The target is a bacterial transmembrane anchor protein, possibly just one domain of it, and the binder is a nanobody.

Target sequence: MIANEAPFQTKEMMLVLQPNEGAEIKAAMREGDSFVFTWKAEGGAVNFDMHGEPPNAGDQFSSYWRDREQTAAHGNFIAPFDGAHGWYWSNKGTQPVTVIVRVSGFFEKLYRP

Starting nanobody: QVQLVESGGGLVRPGGSLRLSCAASGSTFGIRFMGWYRQAPGKQRELVARIGIKGTTEYADSVKGRFTISRDNAKNAVYLQMNSLKPEDTAVYYCNAQKGYSGDDEYWGQGTQVTVSS

Residues are numbered sequentially along each chain, not by an antibody scheme. The site on the target spans strands carrying Asn20 to Glu24, Lys26, Asn47 to Asp49, His51, Glu53, Arg66 to Arg68 and Tyr88, plus loops carrying Gly58, Asp59, Phe61 and Lys92.

All structures and outcomes here are computed predictions, and none is measured at the bench. Each trial edits the reference, the best design so far, and is compared with it. Edits carry forward only when the reference changes.

## Trial 1: positions 99 and 104

Lysine 99 to arginine with aspartate 104 to serine: a worse binder, by prediction. The variant has no reliable placement on the target. The binder's Asp104 normally pairs with the target's Arg68 and hydrogen-bonds to Asn47 and Lys92. Serine lacks the charge for that pairing, a plausible cost, though the arginine may contribute.

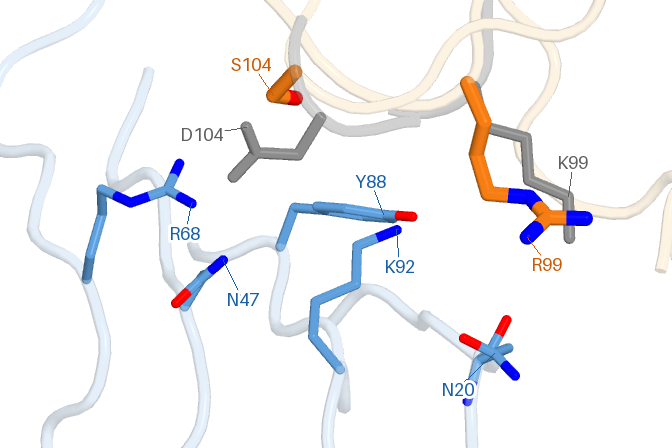
Aspartate 104 to serine and lysine 99 to arginine, overlaid on the reference pose near target Asn20, Arg68 and Lys92, with old side chains gray, new ones orange and target residues blue. These views use one predicted model apiece and draw its polar contacts as dashes; the text counts only contacts that most of the models share.

## Trial 2: positions 100 and 104

Under glycine 100 to tyrosine with aspartate 104 to glutamate, predicted binding is worse. No dependable pose emerges. Glutamate keeps the charge but lengthens the reach, while tyrosine adds bulk where glycine grazes the target's Tyr88. Either could disturb the binder's CDR3 loop.

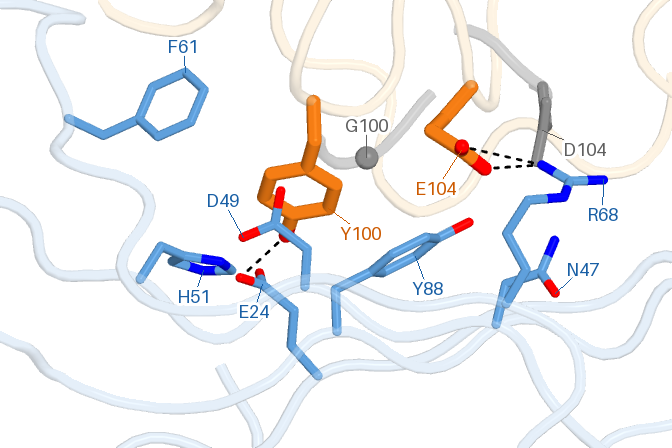
Aspartate 104 to glutamate and glycine 100 to tyrosine, near target Asn47, Arg68 and Tyr88.

## Trial 3: positions 32 and 101

Under arginine 32 to serine with tyrosine 101 to leucine, predicted affinity drops sharply, and the pose is uncertain. In the reference, Arg32 forms a salt bridge with the target's Glu53. Tyr101 hydrogen-bonds to the target's Glu24, His51 and Glu53 and lies against Asp49, Phe61 and Tyr88. Leucine has neither the ring nor the hydroxyl.

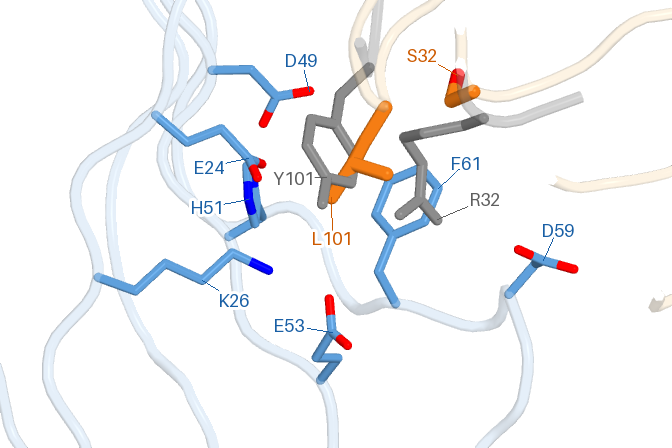
Tyrosine 101 to leucine and arginine 32 to serine, near target Glu24, His51 and Glu53.

## Trial 4: positions 56 and 101

Threonine 56 to tyrosine with tyrosine 101 to tryptophan: a much worse predicted binder, with no convincing placement. Tryptophan is aromatic but larger, and lacks tyrosine's hydroxyl. The other edit removes a threonine that hydrogen-bonds to the target's Asp59, so the blame cannot be divided.

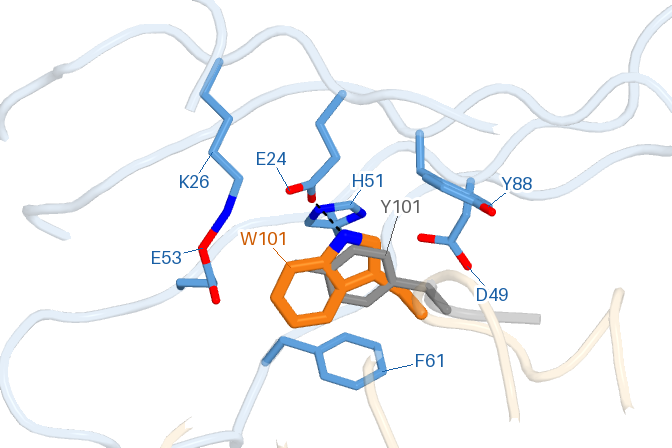
Tyrosine 101 to tryptophan, near target Glu24, His51, Phe61 and Tyr88.

## Trial 5: position 101

Under tyrosine 101 to glycine, modelled binding is far worse. Removing this side chain alone leaves no trustworthy pose. Tyr101 appears to be an anchor, combining ring packing with hydrogen bonds in a polar patch of the target.

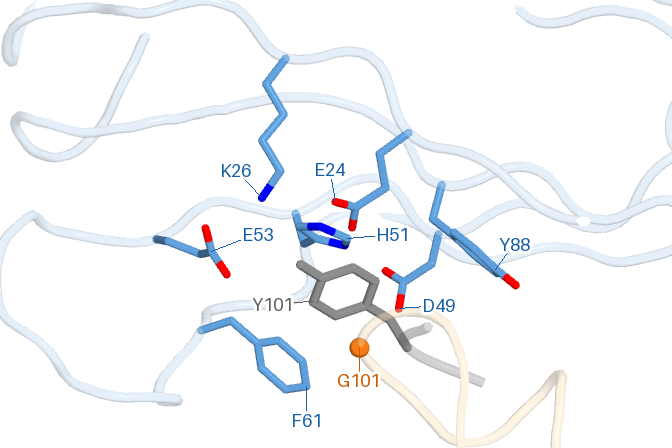
Tyrosine 101 to glycine, near target Glu24, His51 and Glu53.

## Trial 6: position 30

Under glycine 30 to serine, predicted affinity goes up, and this variant becomes the reference. The glycine in CDR1 makes no consistent contact, whereas serine brushes the target's Gly22 and Tyr88. Such light contact explains little, though serine may also steady the loop.

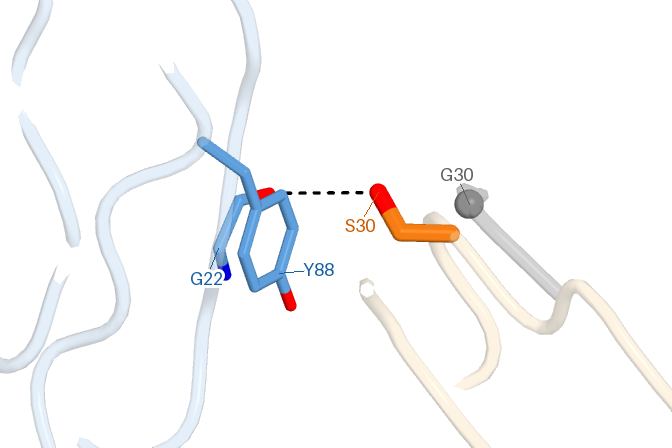
Glycine 30 to serine, near target Gly22 and Tyr88.

## Trial 7: positions 100 and 101

Glycine 100 to asparagine with tyrosine 101 to leucine: a far worse binder in prediction. Again leucine at 101 comes with an unresolved pose. Hydrophobic bulk probably cannot replace tyrosine's bonds to the target's Glu24 and Glu53, although losing the flexible glycine may also matter.

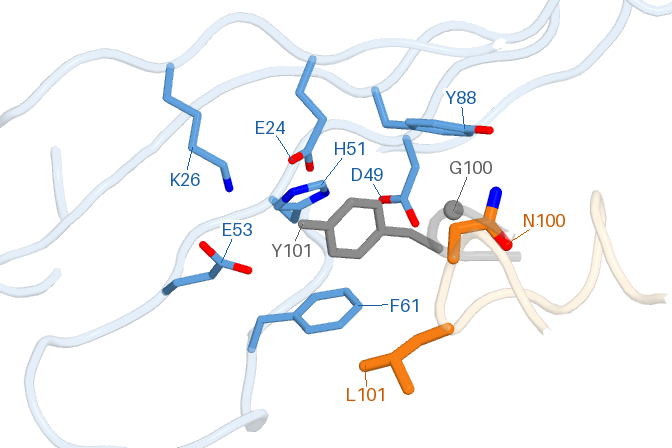
Tyrosine 101 to leucine and glycine 100 to asparagine, near target Glu24, Glu53 and Tyr88.

## Trial 8: positions 55 and 105

Under glycine 55 to tyrosine with aspartate 105 to leucine, computed binding is worse. Tyr55 makes a backbone hydrogen bond to the target's Asp59. Leu105 rests against the target's Asn20, Glu21 and Lys92 but gives up the salt bridge to Lys92, and several other contacts shift. Trading a charge pair for grease on a polar surface is the likelier cost.

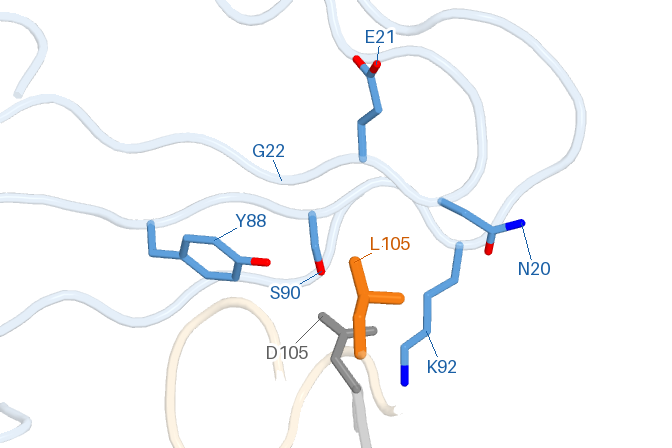
Aspartate 105 to leucine, near target Asn20, Glu21 and Lys92.

## Trial 9: positions 55 and 56

Under glycine 55 to alanine with threonine 56 to tyrosine, expected affinity goes down. Alanine, like glycine, only skims the target's Asp59. Tyr56 keeps the packing and its own backbone bond there but loses threonine's side-chain hydrogen bonds, which suggests that a short hydroxyl suits this spot.

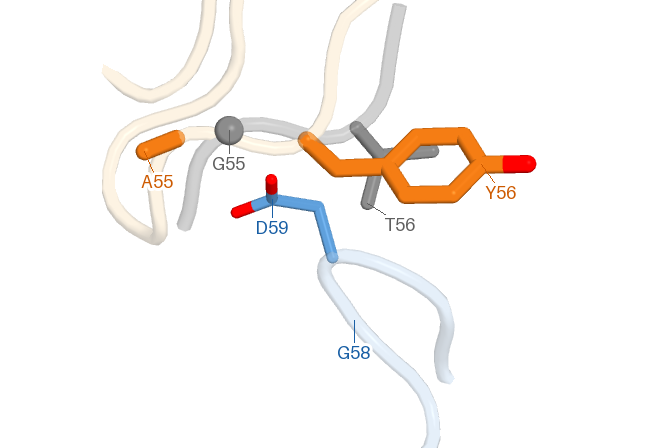
Threonine 56 to tyrosine and glycine 55 to alanine, near target Gly58 and Asp59.

## Trial 10: positions 102, 103 and 106

Serine 102 to aspartate, glycine 103 to serine and glutamate 106 to threonine: a better predicted binder, and the new reference. Asp102 gains a salt bridge with the target's Arg68, while the other two positions stay out of steady contact. The binder's Arg32 loses its pairing with the target's Glu53. The new bridge may explain the gain, but no edit is isolated.

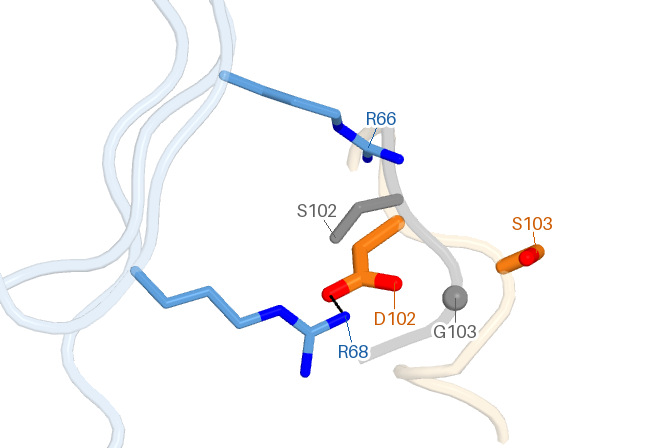
Serine 102 to aspartate and glycine 103 to serine, near target Arg66 and Arg68.

## Trial 11: positions 29, 52 and 100

Under phenylalanine 29 to tyrosine, glycine 52 to proline and glycine 100 to histidine, predicted binding is much worse. No credible pose remains to inspect. Phe29 normally leans on the target's Glu21, and the glycines sit close to its Asp59 and Tyr88. Replacing them could crowd the interface or reshape the loops.

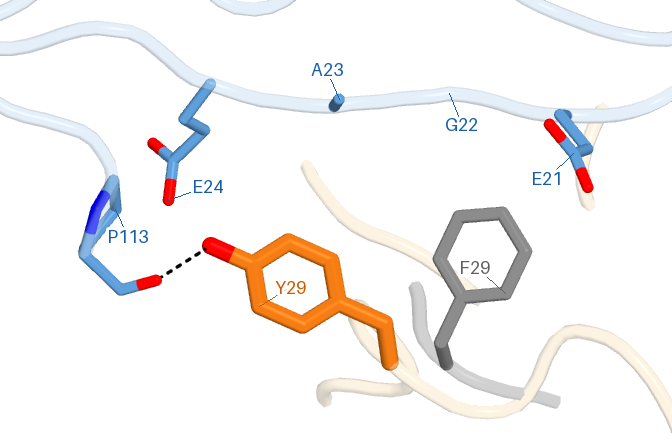
Phenylalanine 29 to tyrosine, near target Glu21, Gly22 and Ala23.

## Trial 12: positions 30, 53 and 102

Under serine 30 to threonine, isoleucine 53 to arginine and aspartate 102 to threonine, modelled affinity falls steeply. Ser30 in this reference hydrogen-bonds to the target's Gly22 backbone and touches Tyr88, and threonine loses both contacts. Thr102 gives up the bridge to the target's Arg68, while Arg53 retains the backbone bond to Asp59. The losses probably add up.

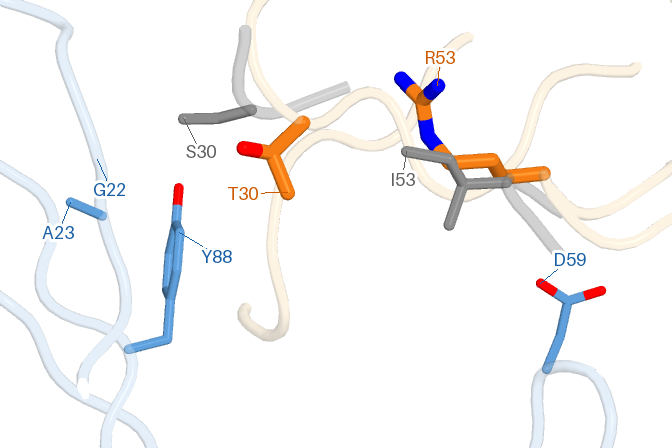
Serine 30 to threonine and isoleucine 53 to arginine, near target Gly22, Asp59 and Tyr88.

## Trial 13: position 54

Lysine 54 to tyrosine: a worse binder, as modelled. Both residues lie against the target's Gly58 and Asp59 with the same backbone bond, so the contacts leave the result unexplained. Lysine's positive charge may suit this acidic neighbourhood.

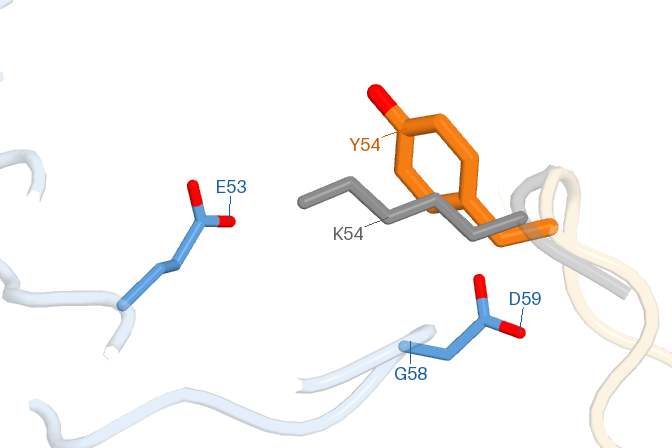
Lysine 54 to tyrosine, near target Glu53, Gly58 and Asp59.

## Trial 14: positions 29, 99 and 101

Under phenylalanine 29 to leucine, lysine 99 to leucine and tyrosine 101 to asparagine, predicted binding is far worse. Leu29 leaves the target's Glu21, and Leu99 swaps a bond to the target's Asn20 backbone for contact with Tyr88. Asn101 still bonds to the target's His51 but misses Glu24 and Glu53, seemingly too short to stand in for tyrosine.

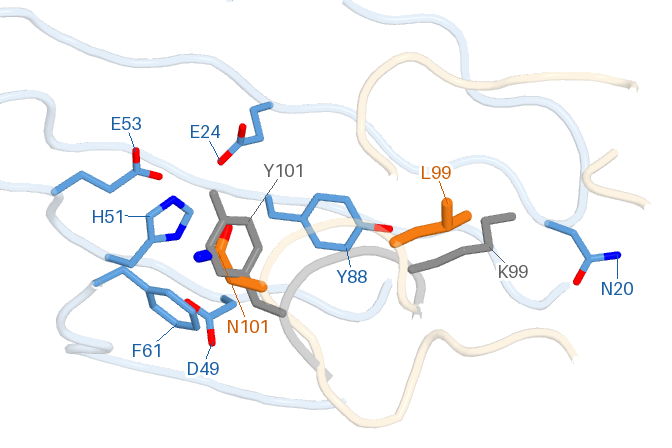
Tyrosine 101 to asparagine and lysine 99 to leucine, near target Asn20, Glu24, His51 and Tyr88.

## Trial 15: positions 52 and 105

Under glycine 52 to histidine with aspartate 105 to tyrosine, computed affinity drops heavily, with no settled pose. Tyrosine cannot form the salt bridge to the target's Lys92, and histidine adds bulk close to its Asp59. Either could be responsible.

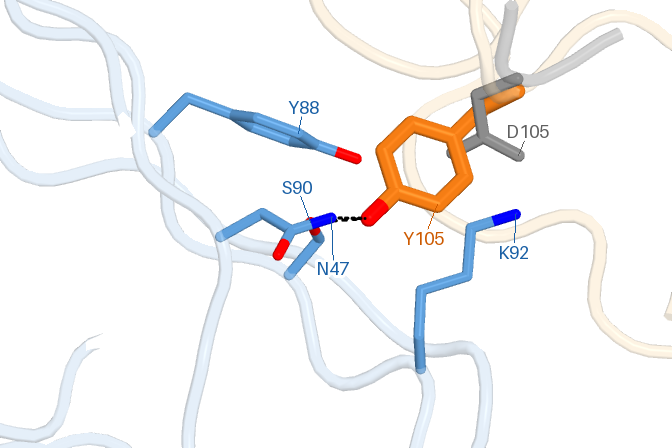
Aspartate 105 to tyrosine, near target Tyr88, Ser90 and Lys92.

## Trial 16: positions 55 and 102

Glycine 55 to tyrosine with aspartate 102 to tryptophan: a better predicted binder, which becomes the reference. Position 55 keeps its backbone bond to the target's Asp59. Trp102 exchanges the salt bridge for broad contact with the target's Asn47, Phe48, Arg66, Asp67, Arg68 and Tyr88. A large flat ring can lie well against arginines and aromatic residues.

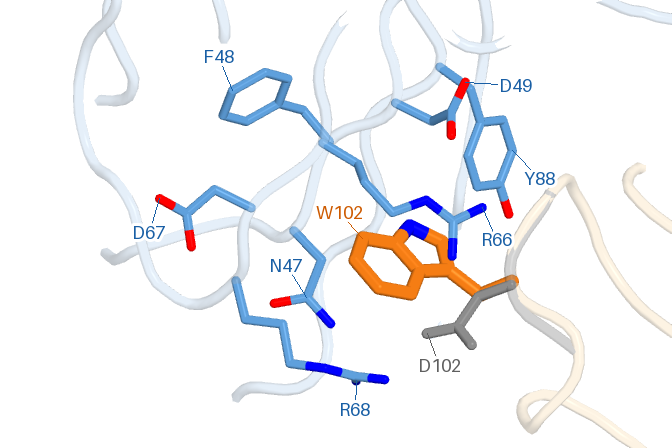
Aspartate 102 to tryptophan, near target Asn47, Phe48, Arg66, Arg68 and Tyr88.

## Trial 17: position 55

Under tyrosine 55 to glycine, predicted binding is essentially unaffected, and the reference keeps its tyrosine. The bond to the target's Asp59 uses the binder's backbone, which glycine also supplies. This reversal points to Trp102 as the source of the previous gain.

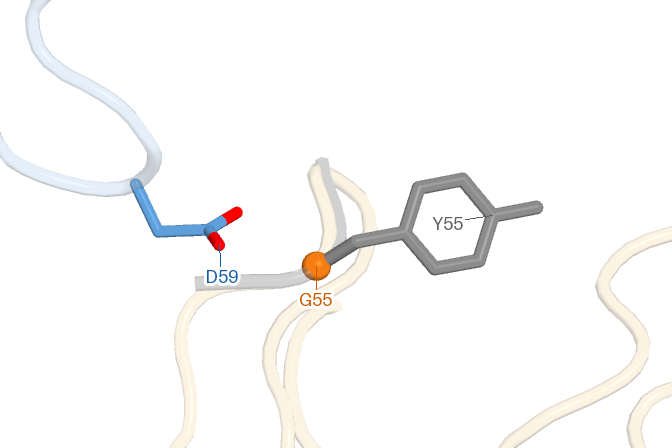
Tyrosine 55 to glycine, beside target Asp59.

## Trial 18: position 102

Under tryptophan 102 to asparagine, expected affinity goes far down. The broad packing shrinks to a glancing contact with the target's Arg66, and new contacts elsewhere do not compensate. Asparagine offers neither tryptophan's surface nor aspartate's charge, which probably explains the drop.

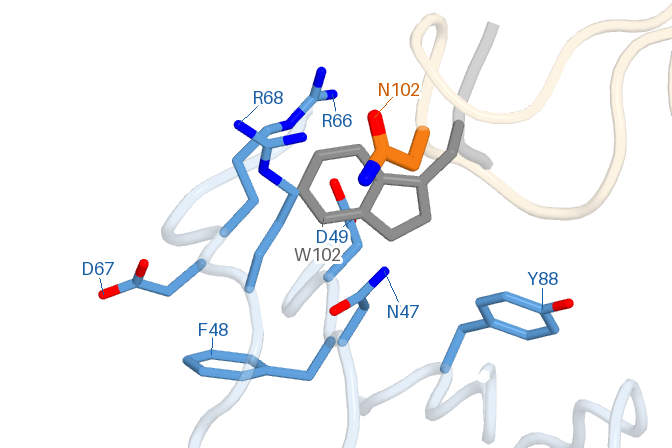
Tryptophan 102 to asparagine, near target Asn47, Arg66, Arg68 and Tyr88.

## Trial 19: positions 30 and 107

Serine 30 to glutamine with tyrosine 107 to leucine: a worse binder, by prediction. Glutamine loses serine's bond to the target's Gly22 backbone, and leucine loses a faint contact with its Lys92. The hydrogen bond looks the larger loss, though the edits are not separated.

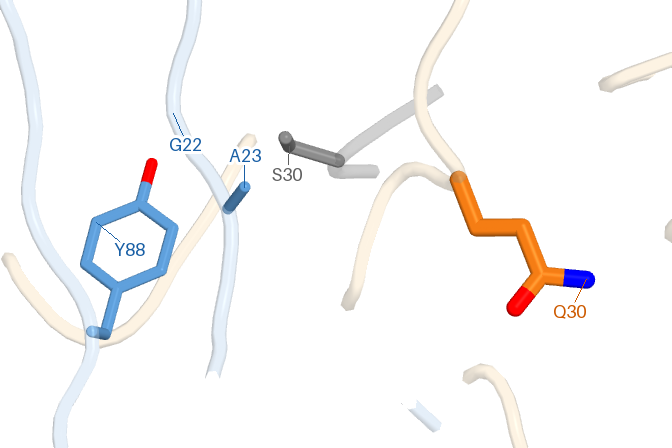
Serine 30 to glutamine, near target Gly22, Ala23 and Tyr88.

## What this target wants

The best design is the one from trial 16, carrying Ser30, Tyr55, Trp102, Ser103 and Thr106. It is predicted to bind far better than the start, with moderate confidence in its interface.

Final nanobody: QVQLVESGGGLVRPGGSLRLSCAASGSTFSIRFMGWYRQAPGKQRELVARIGIKYTTEYADSVKGRFTISRDNAKNAVYLQMNSLKPEDTAVYYCNAQKGYWSDDTYWGQGTQVTVSS

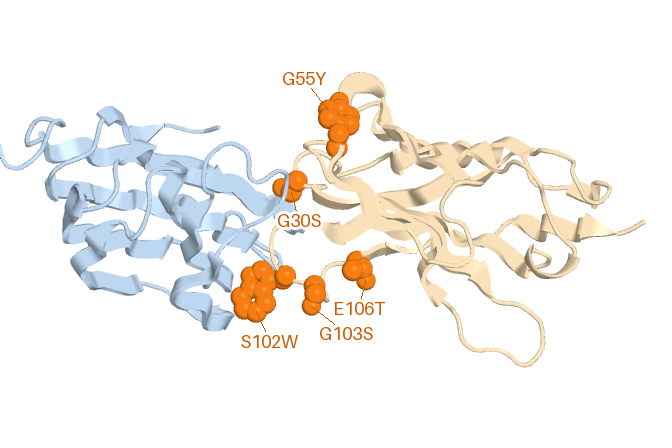
The final complex, with the target pale blue, the binder pale orange and side chains that differ from the start as orange spheres.

The predictions favor two aromatic anchors in the binder's CDR3. Tyrosine at 101 packs and hydrogen-bonds around the target's Glu24, His51 and Glu53, and tryptophan at 102 covers the patch by its Phe48, Arg66 and Arg68. Designs also fare better keeping aspartates at 104 and 105, facing the target's Arg68 and Lys92, although neither is tested alone.

In CDR1, the predictions favor a small serine at 30 beside the target's Gly22. CDR2 holds the target's Asp59 largely through backbone bonds, with lysine preferred at 54, threonine apparently preferred at 56, and either glycine or tyrosine accepted at 55.

They weigh against replacing Tyr101, shrinking Trp102 to a small neutral residue and removing the charge pairs. More tentatively, since those edits always come with others, they discourage replacing the binder's glycines at 52 and 100.